The target was an HTH merR-type domain-containing protein from Snodgrassella.

Target sequence: MTNISTSGKMLSIRAFADIFGLTPATVRYYESLGLIAPQRTSGQRRYFTQKDVDWMRFVLHLKNTGMSMAQLQQYVLLRSQGDATIGQRLELLLQTRAAFLQQQAQLEQHVQILNDKIDWYQQRQQGTLSDQVSFAEYLSSIGHHS

Starting minibinder sequence: SAYAKMSFPEKLIHDFLHFLRAFFEGGDDDDDEEADDEDTNAARFENMSPEEQIELLISLFQEFLQVVQQ

Here is the predicted structure of the unmutated complex.
């Protein structure tokens, strides 16, 4: 059997899936949803190029920033319709960015409280803060809110 | 009724069945898009013991949950 090209730029479904920690079944599922469109050798086997790798990496970035599978499908459908849909695609990306930035702000708040707790323990350990000062009292003393 | 009117559990089951179709219509080496492949995962599944079938379905559901960001 002739292998699908493995000379660095033509990948089998297994080699492609391995790049992203996916299974071939998951890659076929993504194809069935229209998220990816690999070419085929002589009508038998999928092969993937560097363009497919770059595209999948972008799709996974969108998924990891919070796009649902349905939103991903809508984005890709709009993209396939050409330049007439740039505004709609931009709106989807703006909505995704706004939601992700809100999550980032929430994580920053959690990190601040974590850092304050670490500082509280360190000062007790160093003897620069009385053992009688609760964490809540400590937060109040430094003007932080929980 | 349309997919949009399904509850969340109904949508999850529906989408999982779609994922299973993608798996069972495929094979180990991805020559499954030719609808007449005799080495499909569906054919292999039929030859498994009931215990092996259950273990496979559990692993596929776990994989599916990772795909949909559960």
């Amino acid at each position: 059997m002739t292998n699908i090209s493995t000379s660095g730029k033509m990948l089998s479904i297994r080699a492609f899936a391995d790049i992203f920690g996916l299974t071939p079944a998951t890659v076929r599922y993504y194809e069935s949803l229209g998220l990816i469109a690999p070419q085929r050798t002589s009508g038998q086997r999928r092969y993937f190029t560097q363009k497919d790798v770059d595209w999948m990496r972008f799709v996974l970035h969108l998924k990891n920033t919070g796009m649902s599978m349905a939103q991903l499908q809508q984005y890709v459908l709009l993209r396939s319709q050409g330049d007439a849909t740039i505004g709609q695609r931009l709106e989807l990306l703006l909505q995704t960015r706004a939601a992700f930035l809100q999550q980032q702000a929430q994580l920053e708040q959690h990190v601040q409280i974590l850092n304050d707790k670490i500082d509280w323990y360190q000062q007790r350990q160093q003897g620069t803060l009385s053992d009688q000062v609760s964490f809540a009292e400590y937060l109040s003393s430094i003007g932080h809110h929980s | 009724s349309a997919y949009a009117k399904m509850s969340f559990p109904e949508k999850l089951i529906h989408d999982f069945l779609h994922f299973l179709r993608a798996f069972f219509e495929g094979g180990d080496d991805d020559d499954d898009e030719e609808a007449d492949d005799e080495d499909t995962n569906a054919a292999r599944f039929e030859n498994m013991s009931p215990e092996e079938q259950i273990e496979l379905l559990i692993s596929l559901f776990q994989e599916f949950l990772q795909v949909v960001q559960q």

All structures and outcomes described here were predicted by computation, and none was measured experimentally.

## Trial 1: position 29

With D to N at binder position 29, predicted association with the target seemed to hold. Either side chain only grazed target R45, and a salt bridge appeared between binder D31 and target R14. The starting design remained the parent, the best design so far.

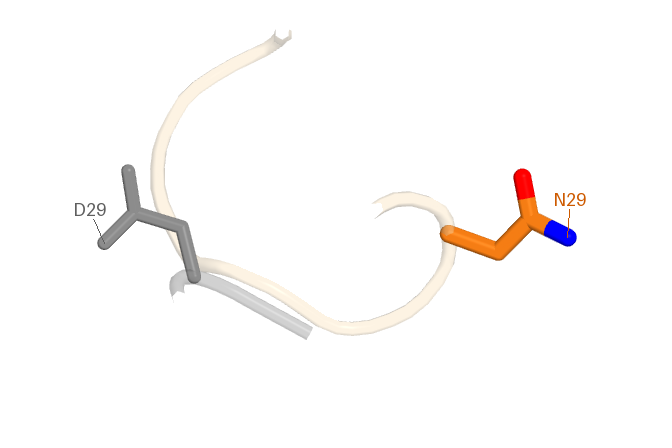
D to N at position 29, with the old binder laid onto the new pose, the old side chain gray and the new orange; target residues, blue in close-ups, are too distant to appear. The close-ups each come from a single predicted structure, whose polar contacts are dashed; some don't hold up in repeat predictions, and the text doesn't count them.

## Trial 2: positions 18 and 32

H to W at position 18 and D to Y at position 32 were expected to lower affinity. In the first helix, W18 still packed against target Y29 but lacked histidine's hydrogen bond to target S32. In the loop, Y32 lost a marginal contact with target R46. Either substitution could have been responsible.

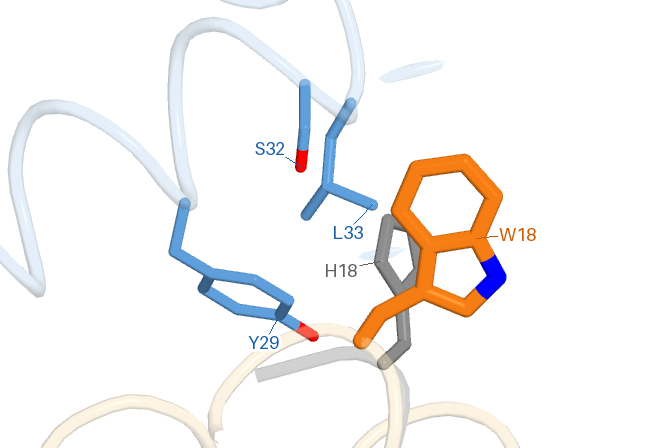
H to W at position 18, with target Y29, S32 and L33.

## Trial 3: positions 18, 27 and 63

The variant with H to T at position 18, G to W at position 27 and E to H at position 63 was predicted to engage the target far less strongly than the parent. It could not be placed reliably. The parent's hydrogen bonds, from H18 to target S32 and from E63 to target T23 and T26, may have mattered, as may glycine's small size near target R28.

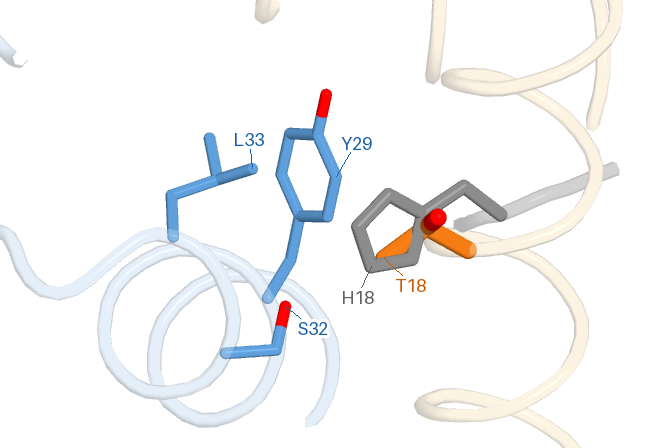
H to T at position 18, with target Y29, S32 and L33.

## Trial 4: positions 28, 33 and 63

As a result of D to G at position 28, E to A at position 33 and E to R at position 63, much predicted affinity was lost. No dependable binding arrangement emerged. Binder D28 had bonded to target R14 through its backbone, and E33 had no stable partner. Replacing E63, a hydrogen-bond acceptor for target T23 and T26, was a plausible but unisolated cause.

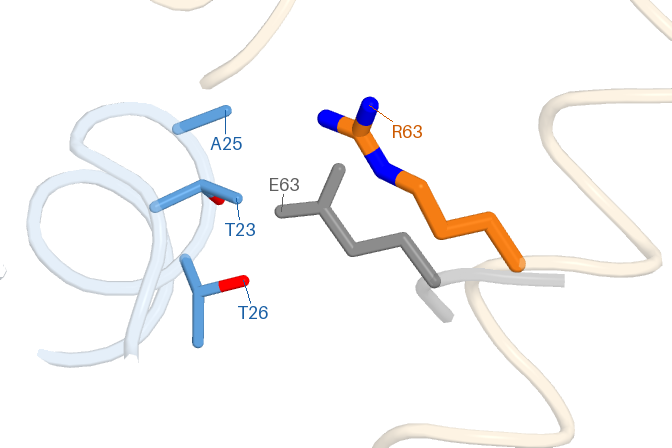
E to R at position 63, with target T23, A25 and T26.

## Trial 5: positions 18, 33 and 67

With H to R at position 18, E to I at position 33 and V to R at position 67, modelled association seemed to deteriorate. Binder R18 still hydrogen-bonded to target S32, and I33 brushed target R40. Binder R67 reached target G21 and L22 but gave up valine's packing against target T26, Y29 and Y30, a loss the new contacts perhaps could not offset.

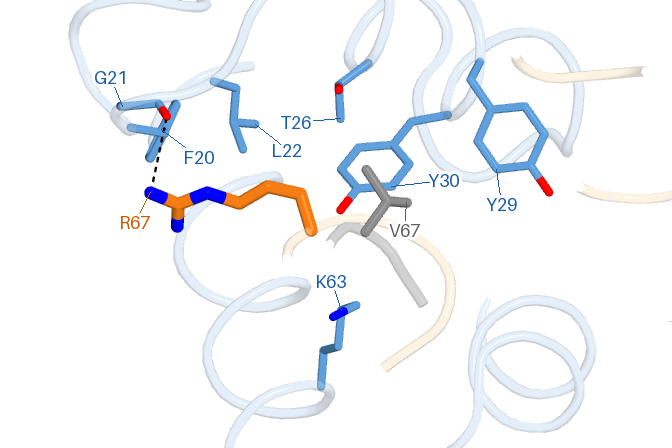
V to R at position 67, with target G21, L22, T26, Y29, Y30 and K63.

## Trial 6: position 19

F to I at position 19 was expected to lower affinity sharply. Binder F19 had rested against target Y29, whereas the variant found no convincing placement. A shorter, branched side chain apparently could not replace the aromatic ring, despite being hydrophobic too.

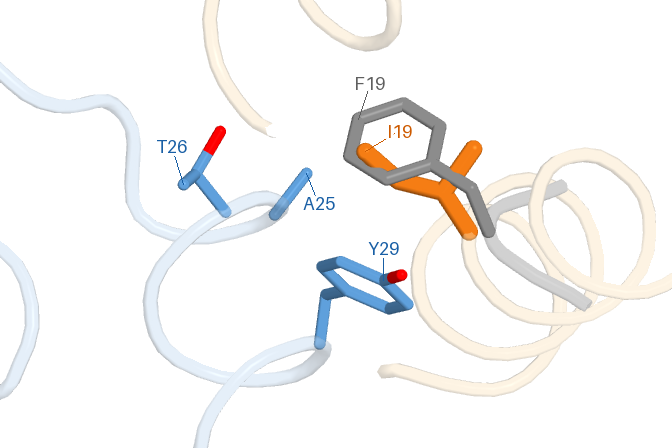
F to I at position 19, with target A25, T26 and Y29.

## Trial 7: position 67

The variant with V to T at position 67 was predicted to engage the target about as strongly as the parent, which was retained. Threonine, shaped much like valine, preserved the packing against target T26, Y29 and Y30. Its added hydrogen bond to T26 brought no evident benefit.

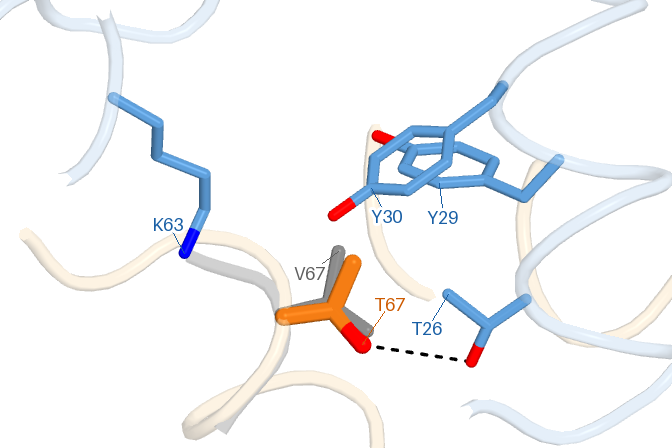
V to T at position 67, with target T26, Y29, Y30 and K63.

## Trial 8: positions 30, 31 and 64

As a result of D to Q at position 30, D to H at position 31 and F to L at position 64, predicted affinity was lost. Binder L64 packed against target Y29, but the salt bridges from D30 to target R28 and R46 disappeared, as did binder A22's backbone bond to R28. Removing neighbouring acids together may have suited this arginine-rich patch poorly.

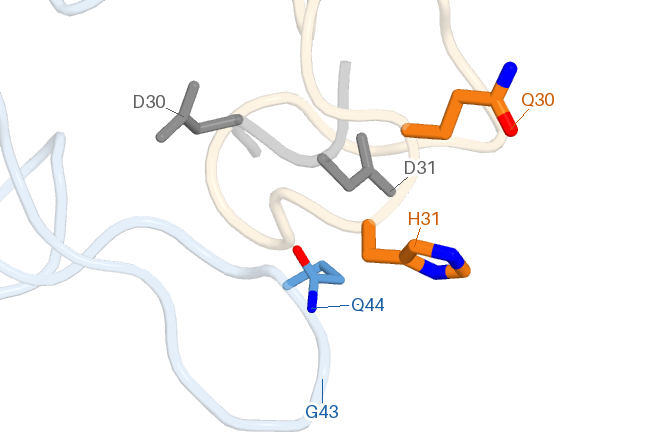
D to Q at position 30 and D to H at position 31, with target G43 and Q44 and the old binder overlaid.

## Trial 9: positions 23, 31 and 63

With F to M at position 23, D to S at position 31 and E to R at position 63, computed association deteriorated greatly. The new contacts could not be established. Binder F23 had packed against target A25, and E63 had bonded to target T23 and T26. Every variant replacing E63 fared this badly, though always alongside other substitutions.

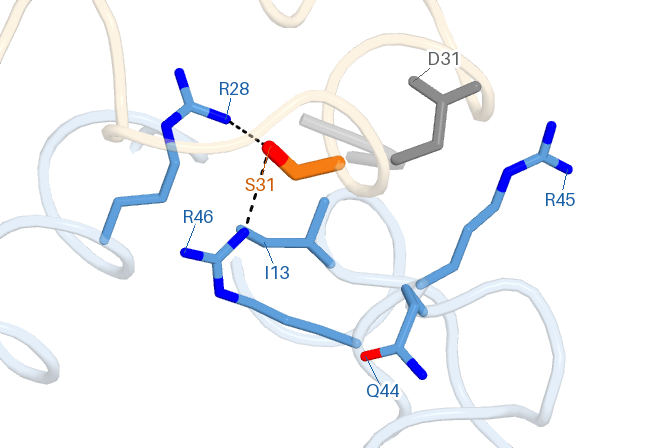
D to S at position 31, with target I13, R28, R45 and R46.

## Trial 10: position 33

E to D at position 33 was expected to leave affinity about intact, and the parent stayed. The shorter acid formed a salt bridge with target R40 where glutamate had no lasting contact, so an extra charge pair was not necessarily an advantage.

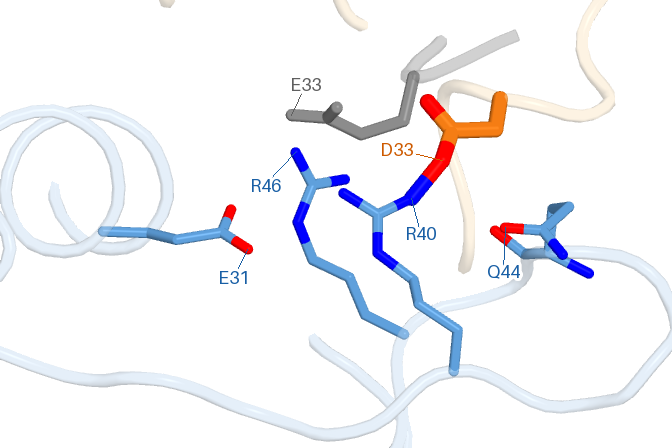
E to D at position 33, with target E31, R40, Q44 and R46.

## Trial 11: position 23

The variant with F to L at position 23 was predicted to engage the target far less strongly than the parent. Its position on the target became uncertain. Phenylalanine's broad ring may have covered the small target A25 in a way leucine could not.

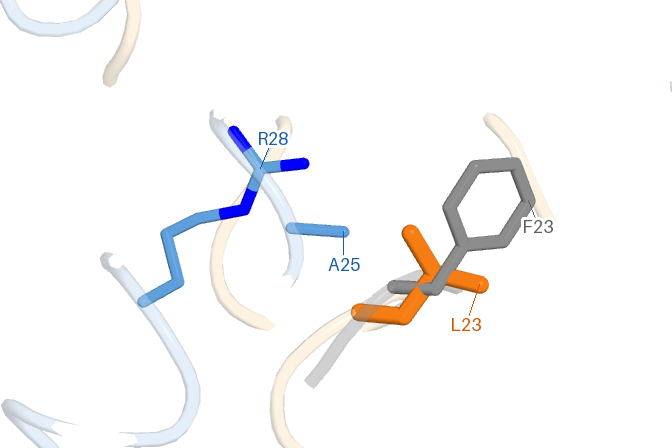
F to L at position 23, with target A25 and R28.

## Trial 12: position 22

As a result of A to L at position 22, predicted affinity was gained, and this variant became the parent. Leucine packed against target R28 and Y29 as alanine had, though without the backbone bond to R28, and binder F19 gained contact with target A25. The larger side chain probably filled the site better.

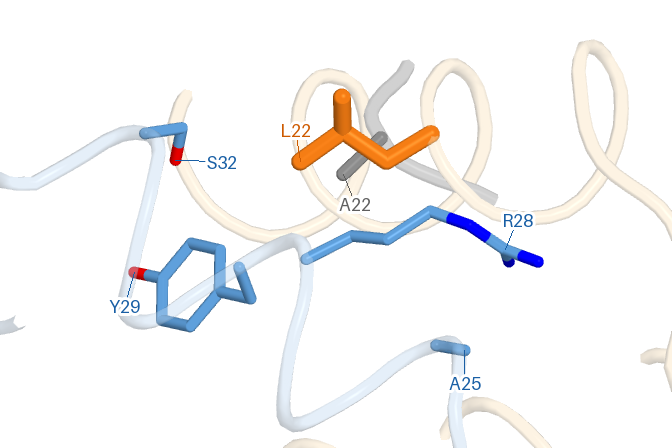
A to L at position 22, with target A25, R28, Y29 and S32.

## Trial 13: positions 28, 30 and 70

With D to T at position 28, D to V at position 30 and Q to N at position 70, predicted association seemed to hold, leaving the parent unchanged. Binder positions 28 and 30 lost contact with target R14 and R45 respectively, while position 70 shifted from target K63 to G66. Those loop contacts appeared dispensable here.

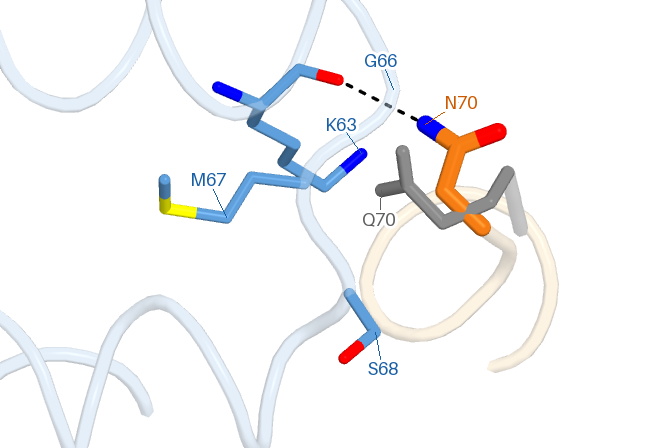
Q to N at position 70, with target K63, G66, M67 and S68.

## Trial 14: threonine at position 31

D to T at position 31 was expected to leave affinity roughly intact and was not kept. Binder D31's salt bridge to target R46 vanished, but binder D30 paired with target R28 and R46, suggesting that one acid could cover for another.

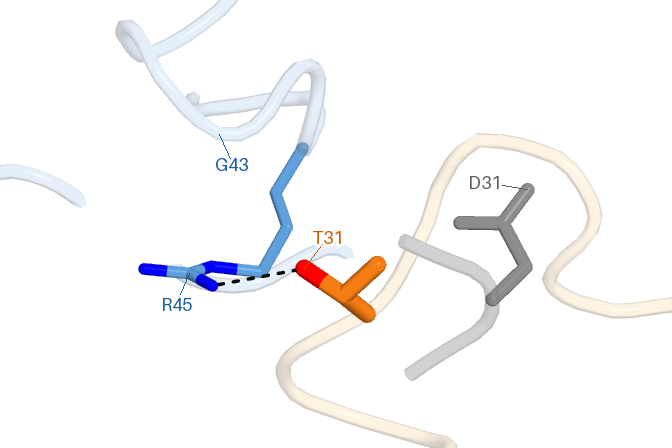
D to T at position 31, with target G43 and R45 and the old binder overlaid.

## Trial 15: glutamine at position 31

The variant with D to Q at position 31 was predicted to engage the target about as strongly as the parent, which again stayed. Glutamine also forfeited the bridge to target R46, while binder D30 paired with target R28, consistent with the same compensation.

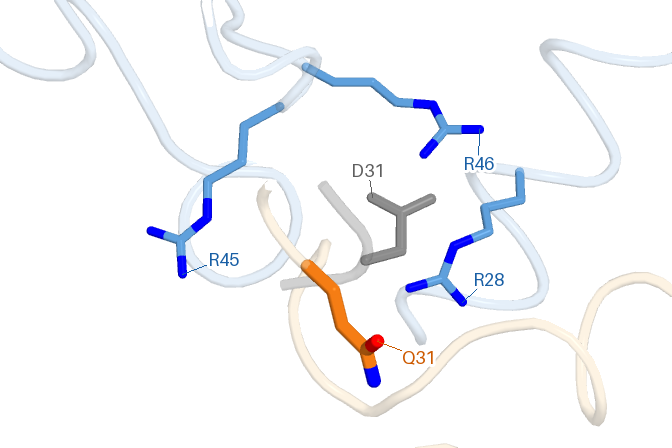
D to Q at position 31, with target R28, R45 and R46.

## Trial 16: position 22

After L to Q at position 22, predicted affinity was neither clearly gained nor lost, and L22 was retained. Glutamine kept the packing against target R28 and Y29 and restored the backbone bond to R28. Size beyond alanine thus seemed more important than hydrophobicity.

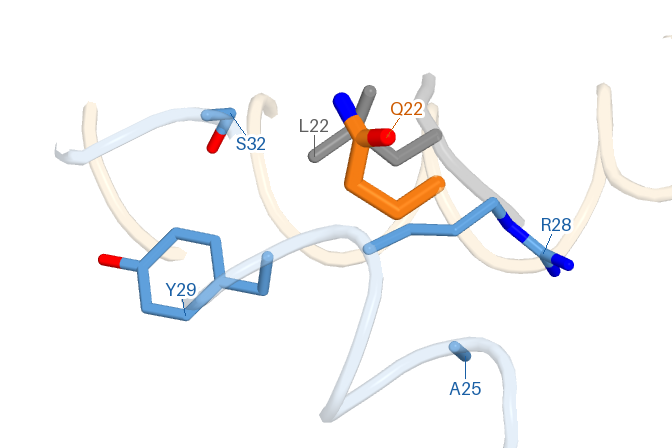
L to Q at position 22, with target A25, R28, Y29 and S32.

## Trial 17: positions 24 and 26

With F to L at position 24 and G to A at position 26, modelled association seemed to improve, and both were carried forward. Binder A26 packed against target R28, which glycine had only skimmed, while position 24 stayed off the interface. Binder D30 gained a bridge to target R14, although F23, G27 and D28 lost contacts. The added methyl group may have helped, but it was not tried alone.

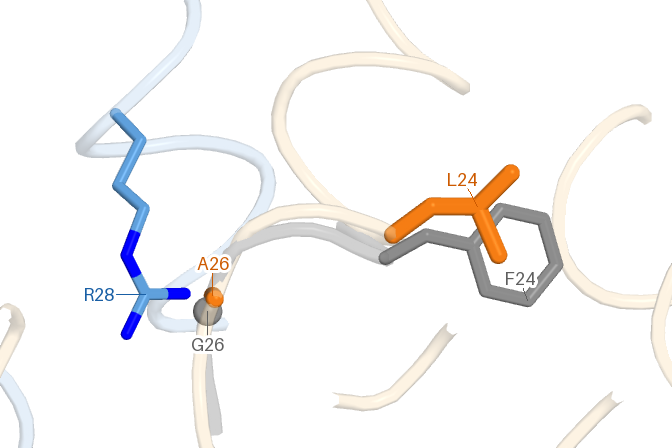
G to A at position 26 and F to L at position 24, with target R28.

## Trial 18: positions 28, 30 and 42

D to P at position 28, D to G at position 30 and A to G at position 42 were expected to raise affinity, giving a new parent. Binder P28 gained a backbone bond to target R14, G30 gave up the salt bridge to it, and position 42 remained without a partner. Binder D29 paired with target R45, L22 bonded to target R28, and F23 regained target A25. Rigid proline and flexible glycine may together have reshaped the loop favorably.

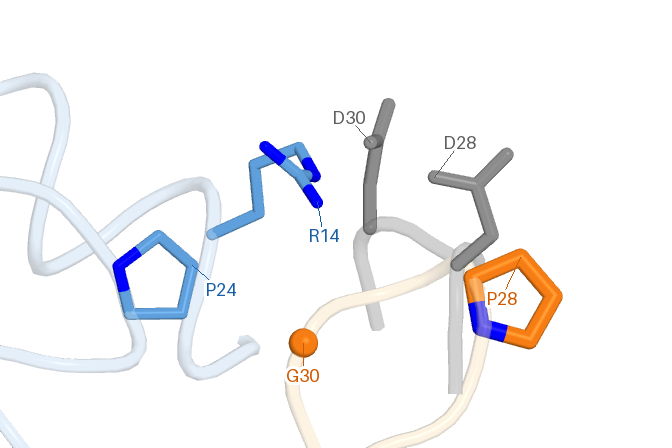
D to G at position 30 and D to P at position 28, with target R14 and P24 and the old binder overlaid.

## Trial 19: positions 66 and 68

The variant with Q to E at position 66 and V to I at position 68 was predicted to engage the target less strongly than the parent. Local contacts did not explain this, since E66 kept the backbone bond to target K63 and I68 still met target M69. Farther away, loop contacts shifted, and binder D29 lost its bridge to target R45.

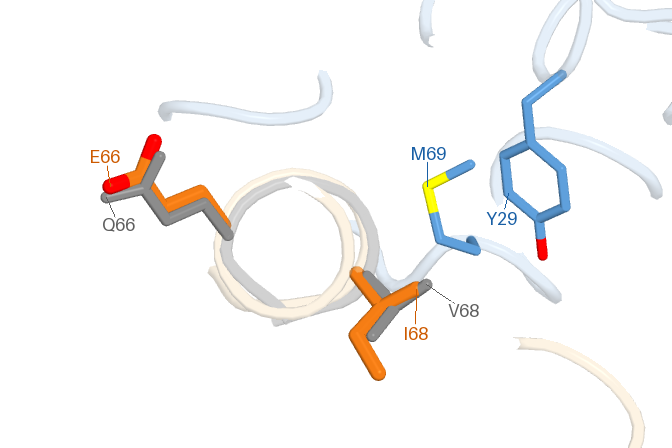
V to I at position 68 and Q to E at position 66, with target Y29 and M69.

## The final design and the target's preferences

The best design came from trial 18 and was predicted to bind far better than the start. It carried L22, L24, A26, P28, G30 and G42.

Final sequence: SAYAKMSFPEKLIHDFLHFLRLFLEAGPDGDDEEADDEDTNGARFENMSPEEQIELLISLFQEFLQVVQQ

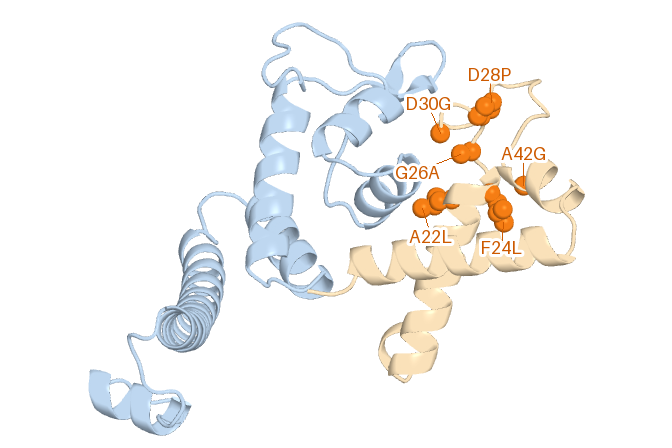
The final complex, with the target pale blue, the binder pale orange and side chains that differ from the start as orange spheres.

The predictions favored helices packed around target A25, T26, R28 and Y29. On the binder, that meant phenylalanine at 19 and 23, a side chain larger than alanine at 22 (leucine or glutamine), and compact valine or threonine at 67. Combined substitutions suggested keeping H18 to hydrogen-bond with target S32, and E63 with target T23 and T26.

Facing target R28, R40, R45 and R46, the predictions favored an acidic loop, with binder D29, D31 and D32 forming the final salt bridges. Individual acids were often replaceable, and the gains involving A26, P28 and G30 hinted that shape also mattered. The clearest choices to avoid were isoleucine at 19 and leucine at 23. Replacing E63, placing arginine at 67, or removing the acids at 30 and 31 together also looked unfavorable, though none was tested in isolation.